# An antibody Fv against the bacterial UPF0434 protein GM160_07700

The surface that this antibody covers on GM160_07700, a small bacterial protein of the UPF0434 family, is assembled from helices, strands and loops. The heavy chain meets a patch containing a serine, an alanine and a histidine, while both chains approach a neighbouring loop in which two arginines lie between acidic stretches.

Target sequence: MDKKLLDILVCPVTKGPLIYDKSNDELISLSAHLAYPVRDGIPVMLEDEARRLEDEEYQAWRKKHPATTDTRGDAGA

Starting Fv: VH: QITLKESGPTLVKPTQTLTLTCTFSGFSLNKPGLDMSWIRQPPGKALEWLASINENDTKFYNPSLKSRLTVTKDTSKNQVVLTMTNMDPVDTATYYCARETNVGFDYWGQGTLVTVSS VL: DIQMTQSPSSLSTSVGDRVTITCRASQDIRSRLAWYQQKPGKAPKLLIYDASKLQSGVASRFSGSGSGTDFTFTISSLQPEDVATYFCQQYLRFPYTFGQGTKLEIK

In silico complex, binder last:
Amino acid sequence: MDKKLLDILVCPVTKGPLIYDKSNDELISLSAHLAYPVRDGIPVMLEDEARRLEDEEYQAWRKKHPATTDTRGDAGA
Amino acid sequence: QITLKESGPTLVKPTQTLTLTCTFSGFSLNKPGLDMSWIRQPPGKALEWLASINENDTKFYNPSLKSRLTVTKDTSKNQVVLTMTNMDPVDTATYYCARETNVGFDYWGQGTLVTVSS
Amino acid sequence: DIQMTQSPSSLSTSVGDRVTITCRASQDIRSRLAWYQQKPGKAPKLLIYDASKLQSGVASRFSGSGSGTDFTFTISSLQPEDVATYFCQQYLRFPYTFGQGTKLEIK
């Protein structure tokens, strides 16, 4: 996966950030609860190609990537 | 004591817009892992998933119907609303709201039959 | 879209018999498959999720197996109250899709 490409990709559904899962070669959207496949280094950023995250899997990713949920009065961010 | 109940018109004329409200109690949609969905079943036919909305207000639509569907929620009123434009007699079905827990639809409303005819 | 094909479309058998219903997905859905029971005039009831896991409050005579594209739903000993239509559903990818149903009757 090209790191410069990762810097510009967003979830096509939410426009939110993505997490690269190297183990499964997927791009994780926490806000959409989706995992987009990466095939031969090429992200497949299509909703109907993405799999739904299982709840345990979602919780694990959320724990590793704690959101800005408790940080501040930064209501806009 | 989880309950879901669909409300709205039972008879709609062709070309009109259908608005259905799902009112629920016994849980909150603010927690991750709980989605609300709309699913319909034409008489004698298979279930068809229409739309879902998650805790982040992210919305998903059946692509065959996406241009006609809008789903919204109001968590302060415990309501989820489906709007479907340009109704046609083929849209005659029982419409359900259902709760999804990422393992399937574990609670359903009783359903409301919507008939589309002149 | 992932198509879900059930077999048979209808089944008539006797109380106490073993019932088997199959569901085939047009694409690999891992184990992200649910089975529902629907009685006339009622909403579906979730029986089995993740292909083989029994939903809370569901009788142990119901079971499921399979992964990938081929899935099986079993009633070990048919009871009179099991007369219903049974549906499979995949929830790996949107749009969620359902099988056309299997109508189960007692002889």
């Amino acid at each position: 996966m090209d790191k410069k490409l990762l810097d510009i990709l967003v979830c096509p559904v939410t426009k939110g950030p993505l997490i690269y899962d190297k183990s499964n070669d997927e791009l994780i959207s926490l806000s959409a609860h989706l995992a987009y496949p990466v095939r031969d280094g090429i992200p497949v950023m299509l909703e109907d190609e993405a799999r739904r995250l299982e709840d345990e899997e979602y919780q694990a990713w959320r724990k590793k990537h704690p959101a800005t949920t408790d940080t501040r009065g930064d209501a806009g961010a | 004591q989880i309950t879901l109940k669909e409300s709205g018109p039972t008879l709609v004329k062709p070309t009109q817009t259908l608005t259905l409200t799902c009112t629920f109690s016994g849980f909150s949609l603010n927690k991750p892992g709980l989605d609300m969905s709309w699913i319909r079943q034409p008489p004698g036919k298979a279930l068809e998933w229409l739309a879902s909305i998650n805790e982040n207000d992210t919305k998903f639509y059946n692509p065959s119907l996406k241009s006609r569907l809008t789903v919204t929620k109001d968590t302060s009123k415990n309501q989820v609303v489906l709007t479907m434009t340009n109704m046609d007699p083929v849209d005659t079905a029982t419409y359900y709201c259902a709760r999804e827990t990422n393992v399937g639809f574990d609670y359903w409303g009783q359903g409301t039959l919507v008939t589309v005819s002149s | 879209d992932i198509q879900m094909t059930q077999s048979p479309s209808s089944l008539s058998t006797s109380v106490g018999d073993r019932v088997t219903i199959t569901c085939r997905a047009s694409q690999d859905i891992r184990s992200r498959l649910a089975w529902y029971q629907q009685k006339p005039g009622k909403a579906p009831k979730l029986l089995i999720y993740d292909a083989s896991k029994l939903q809370s409050g569901v009788a142990s005579r119901f079971s499921g197996s399979g992964s990938g594209t081929d899935f099986t739903f079993t009633i070990s000993s048919l009871q009179p109250e099991d007369v219903a239509t049974y549906f499979c559903q995949q929830y790996l990818r949107f749009p969620y899709t359902f099988g056309q149903g299997t109508k189960l009757e007692i002889k």

Everything said here about structures and binding outcomes comes from computed models, with nothing measured. Residues are numbered sequentially along each chain, and those of the antibody are marked heavy or light.

In the starting design, CDR-H2 lies against target S31, A32 and H33, and CDR-L3 runs along the target from E49 to R52. Target R52 also forms salt bridges with heavy D35 and heavy E100. Each mutant is made from, and compared with, the incumbent, meaning the best design so far.

## Heavy E55L

Heavy E55, in CDR-H2, rests against target H33 and hydrogen-bonds to it. With leucine in its place, the Fv is far less likely to bind, by the model. No reliable complex emerges, so the cause must be inferred: leucine offers a surface for packing but cannot hydrogen-bond to the imidazole.

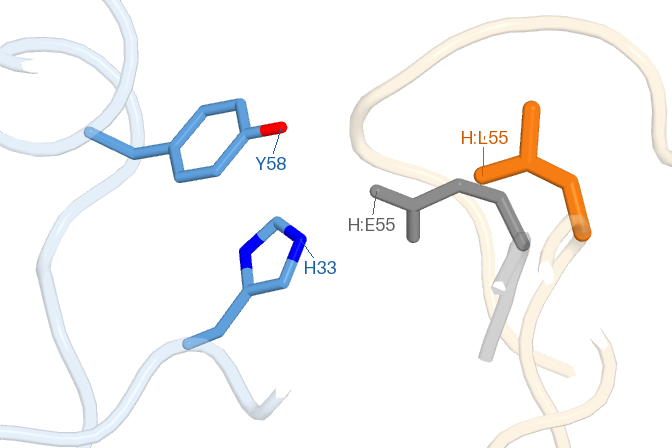
Heavy E55L laid onto the earlier design's pose, with the old side chain gray, the new one orange, and target H33 and Y58 blue. Only one of the repeated predictions is pictured each time, with dashes for its possible hydrogen bonds; only those that persist from model to model count as bonds in the text.

## Heavy E55N

Asparagine replaces the same glutamate, giving target H33 a neutral, polar neighbour. The result is a large predicted loss, and the model cannot place the antibody with confidence. Polarity alone seems insufficient, perhaps because asparagine is a methylene shorter and lacks the charge.

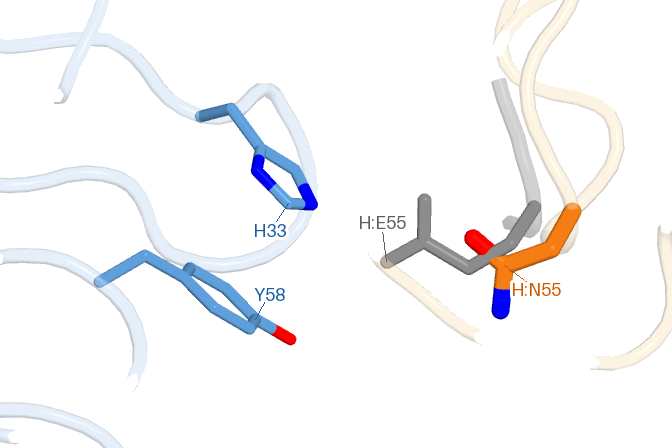
Heavy E55N on the earlier pose, with target H33 and Y58.

## Heavy N54S

Heavy N54 of CDR-H2, which hydrogen-bonds to the backbone of target S31, becomes serine. This mutant scores far below the incumbent and has no dependable binding geometry. A backbone partner has little freedom to move, and the shorter serine may simply fail to reach it.

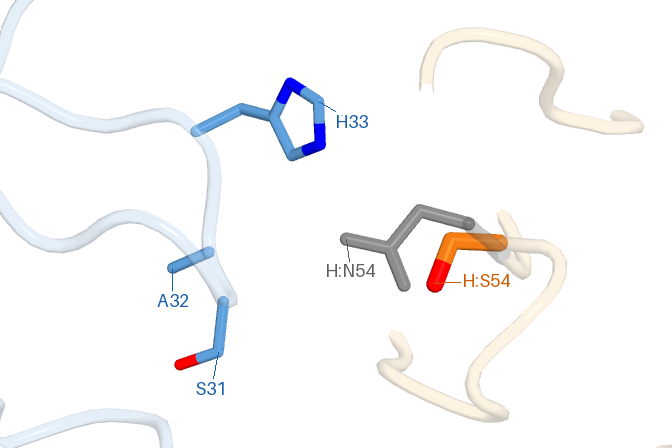
Heavy N54S on the earlier pose, with target S31, A32 and H33.

## Light F94E

In CDR-L3, light F94 lies against target R52, and the substitution exchanges its ring for a carboxylate. A large predicted loss follows, leaving the starting design as incumbent. Although glutamate could in principle pair with arginine, no convincing complex forms. The position probably needs the broad, nonpolar face of the ring.

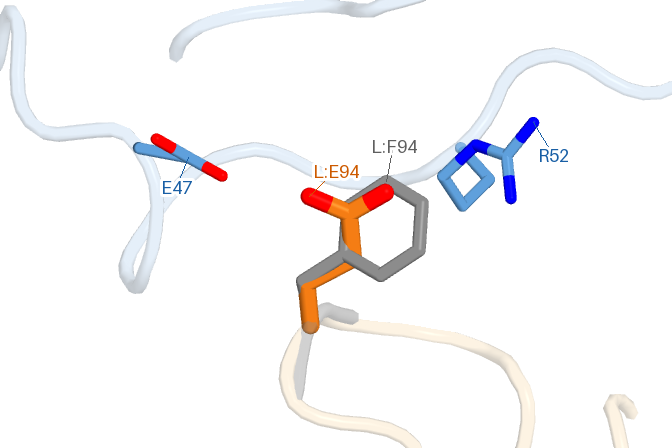
Light F94E on the earlier pose, with target E47 and R52.

## Heavy T58I

Heavy T58, in CDR-H2, touches target T14 and A32 and hydrogen-bonds to the backbone of S31. The isoleucine mutant scores above the incumbent and takes its place. Heavy I58 keeps both packing contacts and gives up the hydrogen bond. Since both residues are beta-branched, isoleucine plausibly preserves the local shape while burying more nonpolar surface.

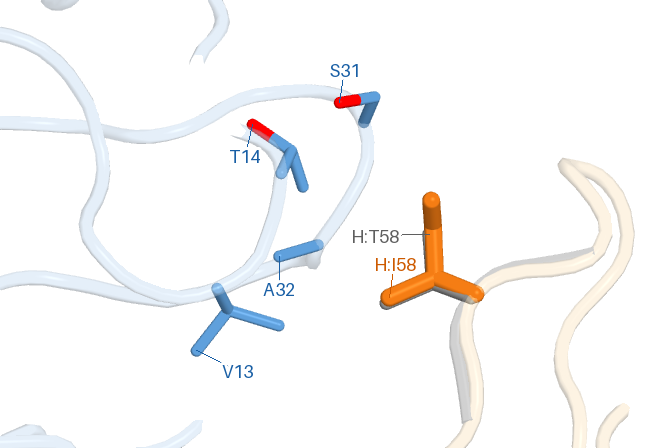
Heavy T58I, with target V13, T14, S31 and A32.

## Light L92E

Glutamate replaces light L92, a CDR-L3 residue that leans on target R51 and shares a main-chain hydrogen bond with R52. By the model, binding becomes far less likely, and the arrangement of the partners is uncertain. Glutamate has the same backbone groups, so the side chain is the suspect: leucine against R51 may hold the two main chains in register.

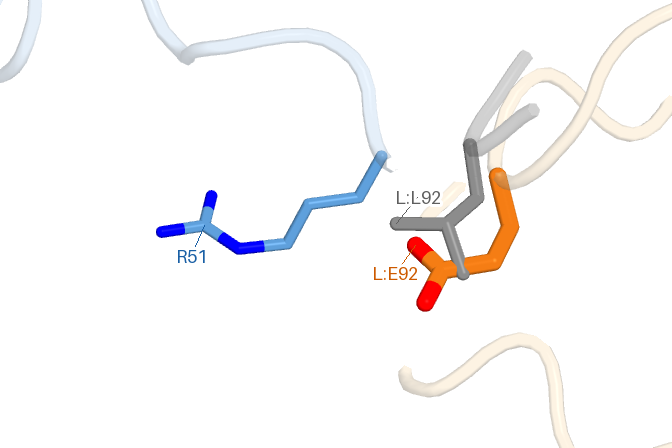
Light L92E on the earlier pose, with target R51.

## Light R93I

The adjacent light R93 hydrogen-bonds to the backbone of target E49. Changing it to isoleucine brings a large predicted loss. There is no trustworthy structure to inspect, but a short, branched hydrocarbon has neither the reach nor the hydrogen-bond donors of arginine, which may account for the result.

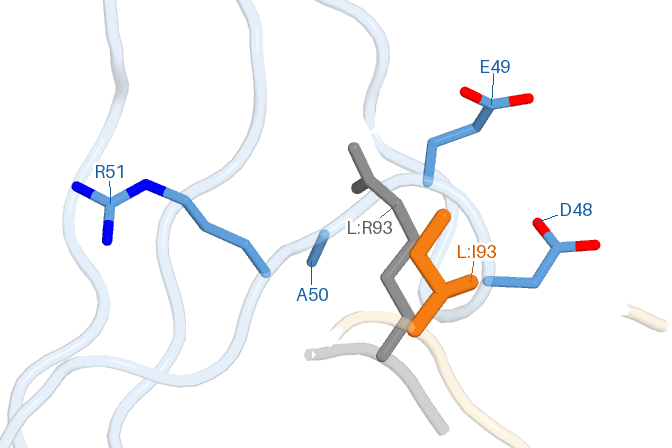
Light R93I on the earlier pose, with target D48, E49, A50 and R51.

## Heavy E55W

Tryptophan takes the place of heavy E55, the packing and hydrogen-bonding partner of target H33. The mutant scores far below the incumbent, without a well-defined complex. An indole can stack with histidine, but like leucine and asparagine it lacks the carboxylate that this site appears to prefer.

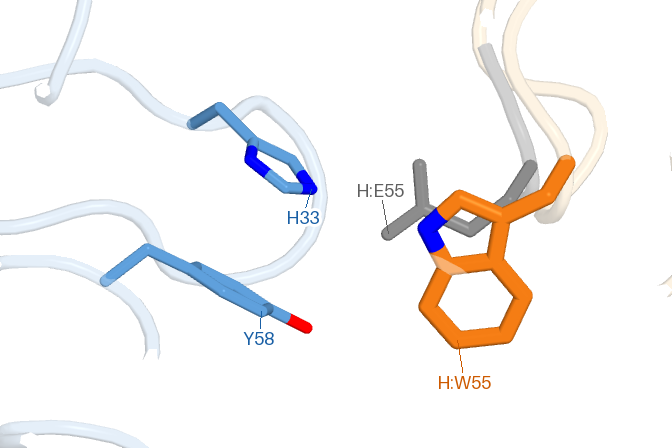
Heavy E55W on the earlier pose, with target H33 and Y58.

## Heavy N54S alongside heavy I58

Serine replaces heavy N54 in a loop that now carries heavy I58, with the asparagine still bonded to the target S31 backbone. The predicted loss is again large, and the model settles on no clear placement. Isoleucine nearby evidently does not compensate for the shortened side chain.

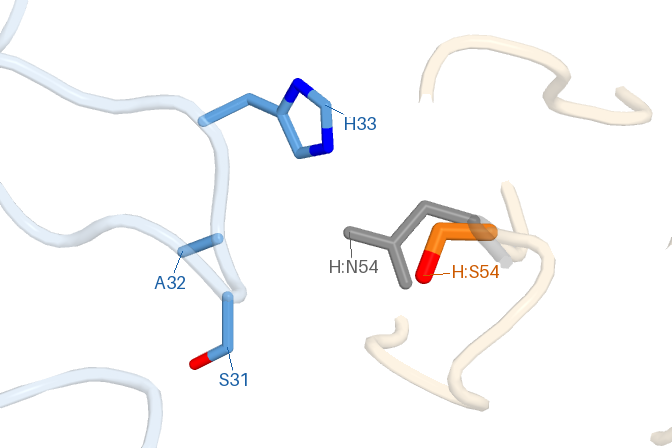
Heavy N54S on the earlier pose, beside target S31, A32 and H33.

## Heavy N56H

Heavy N56 of CDR-H2 sits against target S31 and hydrogen-bonds to its backbone. Histidine here makes the Fv far less likely to bind, by the model. Its contacts cannot be assigned reliably, but the bulkier ring may be unable to present a donor where the compact amide does.

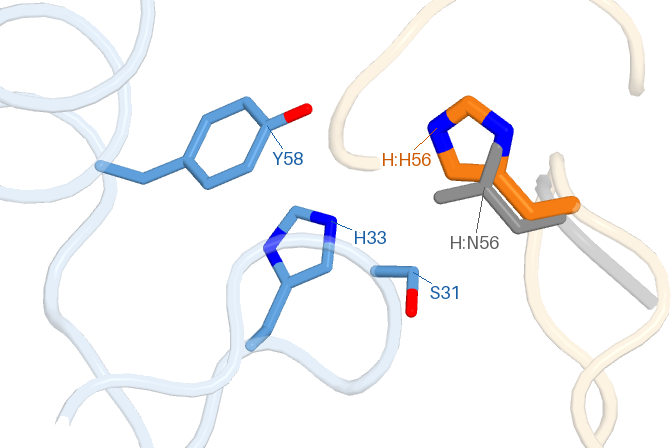
Heavy N56H on the earlier pose, with target S31, H33 and Y58.

## Heavy S28L

Heavy S28, in CDR-H1, has no persistent contact with the target and is changed to leucine. The substitution yields a predicted gain and is carried forward with heavy T58I. Leucine makes no lasting contact either, and heavy I58 loses its packing against target A32. The contacts do not explain the gain, though an effect on loop conformation is possible.

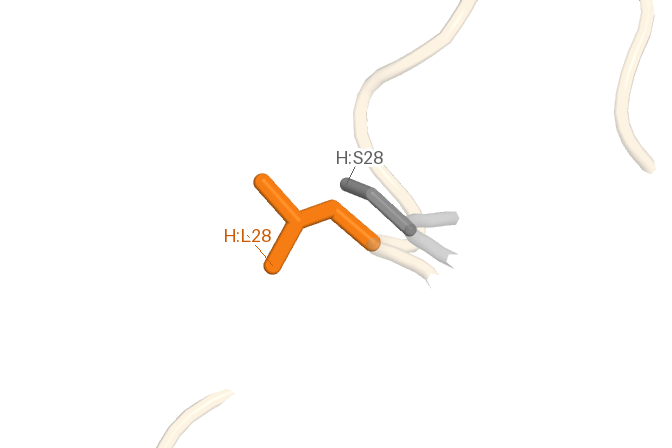
Heavy S28L, with no target residue near enough to be drawn.

## Heavy V103R

Arginine replaces heavy V103, a CDR-H3 residue that does not consistently touch the target. The mutant scores about level with the incumbent, so valine stays. The arginine does form a salt bridge with target E56, but the cost of desolvating the charges and ordering a flexible side chain may cancel the attraction.

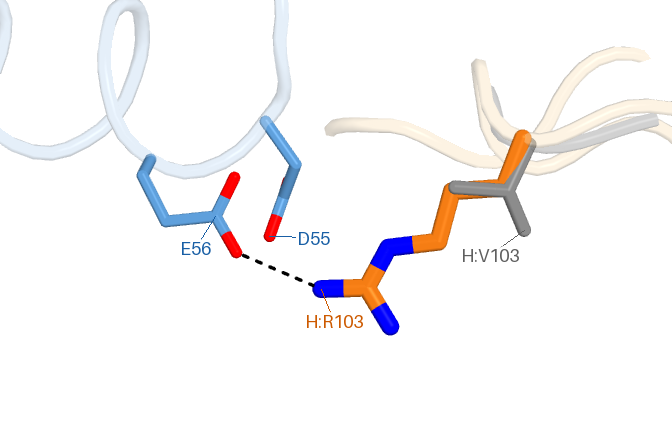
Heavy V103R, with target D55 and E56.

## Light Y96W

Light Y96, in CDR-L3, both lies against target R52 and hydrogen-bonds to it. Substituting tryptophan produces a large predicted loss, with no credible docking of the antibody. The larger ring may crowd the space around the arginine.

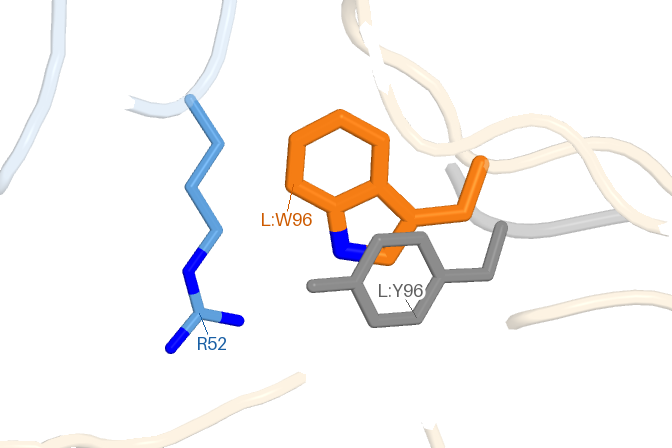
Light Y96W, with target R52.

## Heavy E100M

Heavy E100, in CDR-H3, forms a salt bridge with target R52 and is exchanged for the uncharged methionine. This mutant is more likely to bind, by the model, and becomes the incumbent.

Methionine only grazes R52, and the salt bridge from heavy D35 disappears too. Meanwhile heavy N102 gains packing against target E54, and light R32 gains a hydrogen bond to the R52 backbone, although this brings two positive charges close. Removing a carboxylate that is costly to bury may let the loops settle more favorably, but the separate effects cannot be untangled.

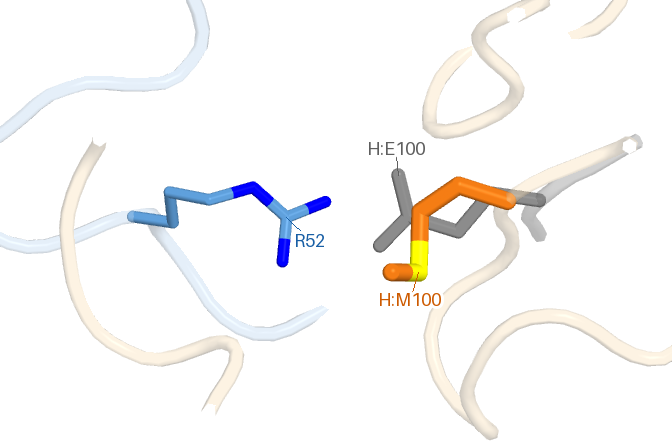
Heavy E100M, with target R52.

## Light Y91D

Light Y91 of CDR-L3 hydrogen-bonds to target R52 through its own backbone. Aspartate here leaves the prediction essentially unchanged and is not retained. It keeps the backbone bond and adds a salt bridge to R52, but heavy F60 loses its packing with target E47, heavy N102 its packing with E54, and light R32 its bond to the R52 backbone. These changes plausibly offset one another.

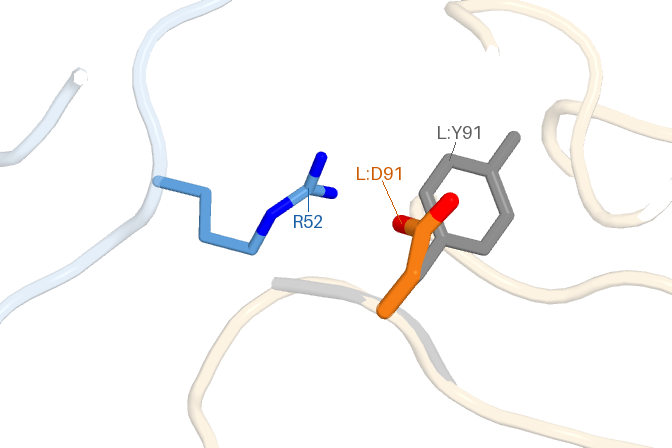
Light Y91D, with target R52.

## Heavy N54S alongside heavy L28, I58 and M100

In the present incumbent, heavy N54 retains its hydrogen bond to the target S31 backbone. The serine mutant once more scores far below its parent and lacks a reliable pose. The same response in three backgrounds suggests a local requirement for the length and geometry of the amide.

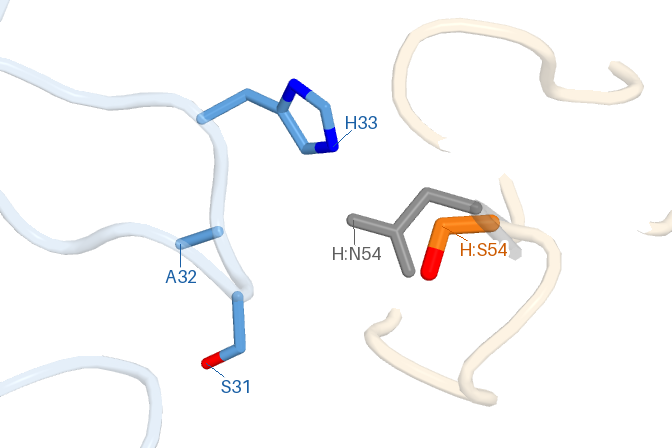
Heavy N54S on the earlier pose, near target S31, A32 and H33.

## Light Y96S

Serine removes the phenol with which light Y96 packs against and hydrogen-bonds to target R52. By the model, the mutant is about as likely to bind as the incumbent, which stays.

Serine makes no regular target contact, and light Y91 loses its backbone bond to R52. In apparent compensation, heavy D35 regains its salt bridge with R52, heavy N102 bonds to the backbone of target D55, and the charge of light R32 is no longer close to R52. Tryptophan's predicted loss therefore seems more a matter of bulk than of lost tyrosine contacts, although that mutant still has heavy E100.

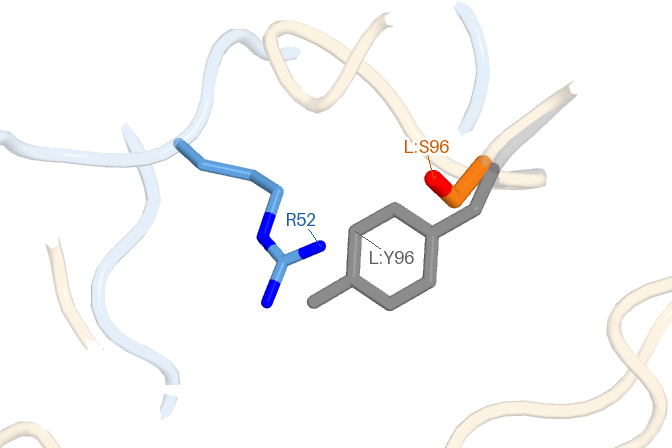
Light Y96S, with target R52.

## Heavy E55I

Isoleucine is substituted for heavy E55, which still rests on target H33 and hydrogen-bonds to it. The outcome is a large predicted loss, with the complex left unresolved. As with the other replacements here, the simplest inference is that H33 favors a carboxylate at glutamate's reach.

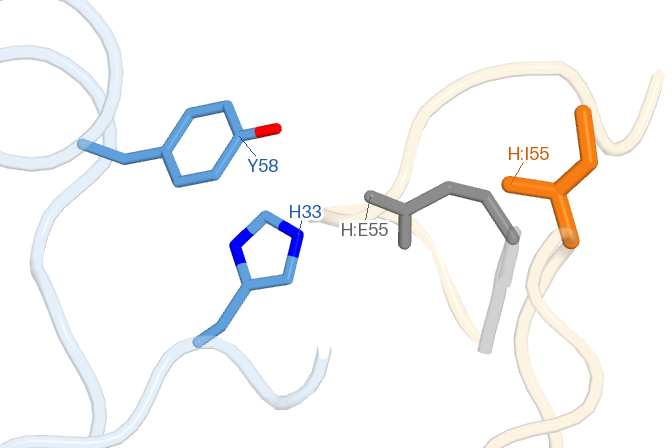
Heavy E55I on the earlier pose, with target H33 and Y58.

## The Fv with heavy S28L, T58I and E100M

The best design of the series carries heavy S28L, T58I and E100M, with the light chain unchanged. It scores far above the starting design, and its interface is predicted with confidence.

Final Fv: VH: QITLKESGPTLVKPTQTLTLTCTFSGFLLNKPGLDMSWIRQPPGKALEWLASINENDIKFYNPSLKSRLTVTKDTSKNQVVLTMTNMDPVDTATYYCARMTNVGFDYWGQGTLVTVSS VL: DIQMTQSPSSLSTSVGDRVTITCRASQDIRSRLAWYQQKPGKAPKLLIYDASKLQSGVASRFSGSGSGTDFTFTISSLQPEDVATYFCQQYLRFPYTFGQGTKLEIK

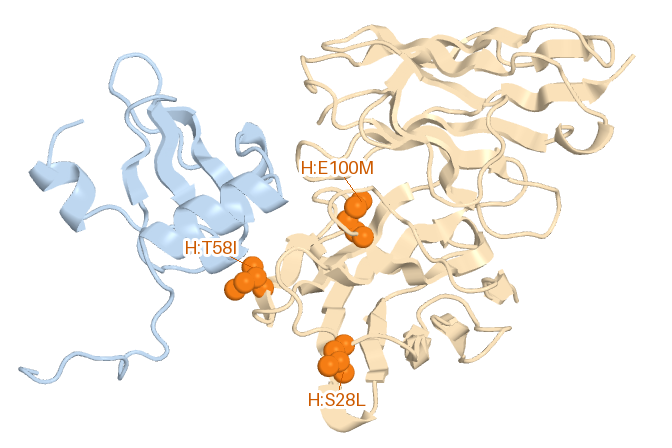
The whole final complex, with the target pale blue, the binder pale orange and the side chains that differ from the start as orange spheres.

## What this target wants from a binder

Around target S31 and H33, the predictions favor closely fitted polar side chains: asparagines at heavy 54 and 56 for the S31 backbone, and glutamate at heavy 55 for the histidine. Nonpolar packing borders these bonds, with heavy I58 against target T14 and heavy F60, itself never varied, against target V13, A32, L34 and E47.

Along the arginine loop, they favor leucine at light 92 against target R51, an aromatic ring at light 94 against L34 and R52, and arginine at light 93 to reach the backbone of E49 and A50. Methionine is preferred to glutamate at heavy 100, and light 96 accepts tyrosine or serine. Leucine is favored at heavy 28 without any steady contact.

The models argue against shortening heavy N54, enlarging heavy N56 or light Y96, removing the carboxylate of heavy E55, or making light R93 nonpolar. They also give no reward for simply adding opposite charges. New salt bridges from heavy 103 and light 91 bring no predicted gain, and glutamate at light 92 or 94 brings a large predicted loss. Charged as this surface is, the predictions favor a binder that packs against its arginines and hydrogen-bonds to its backbone.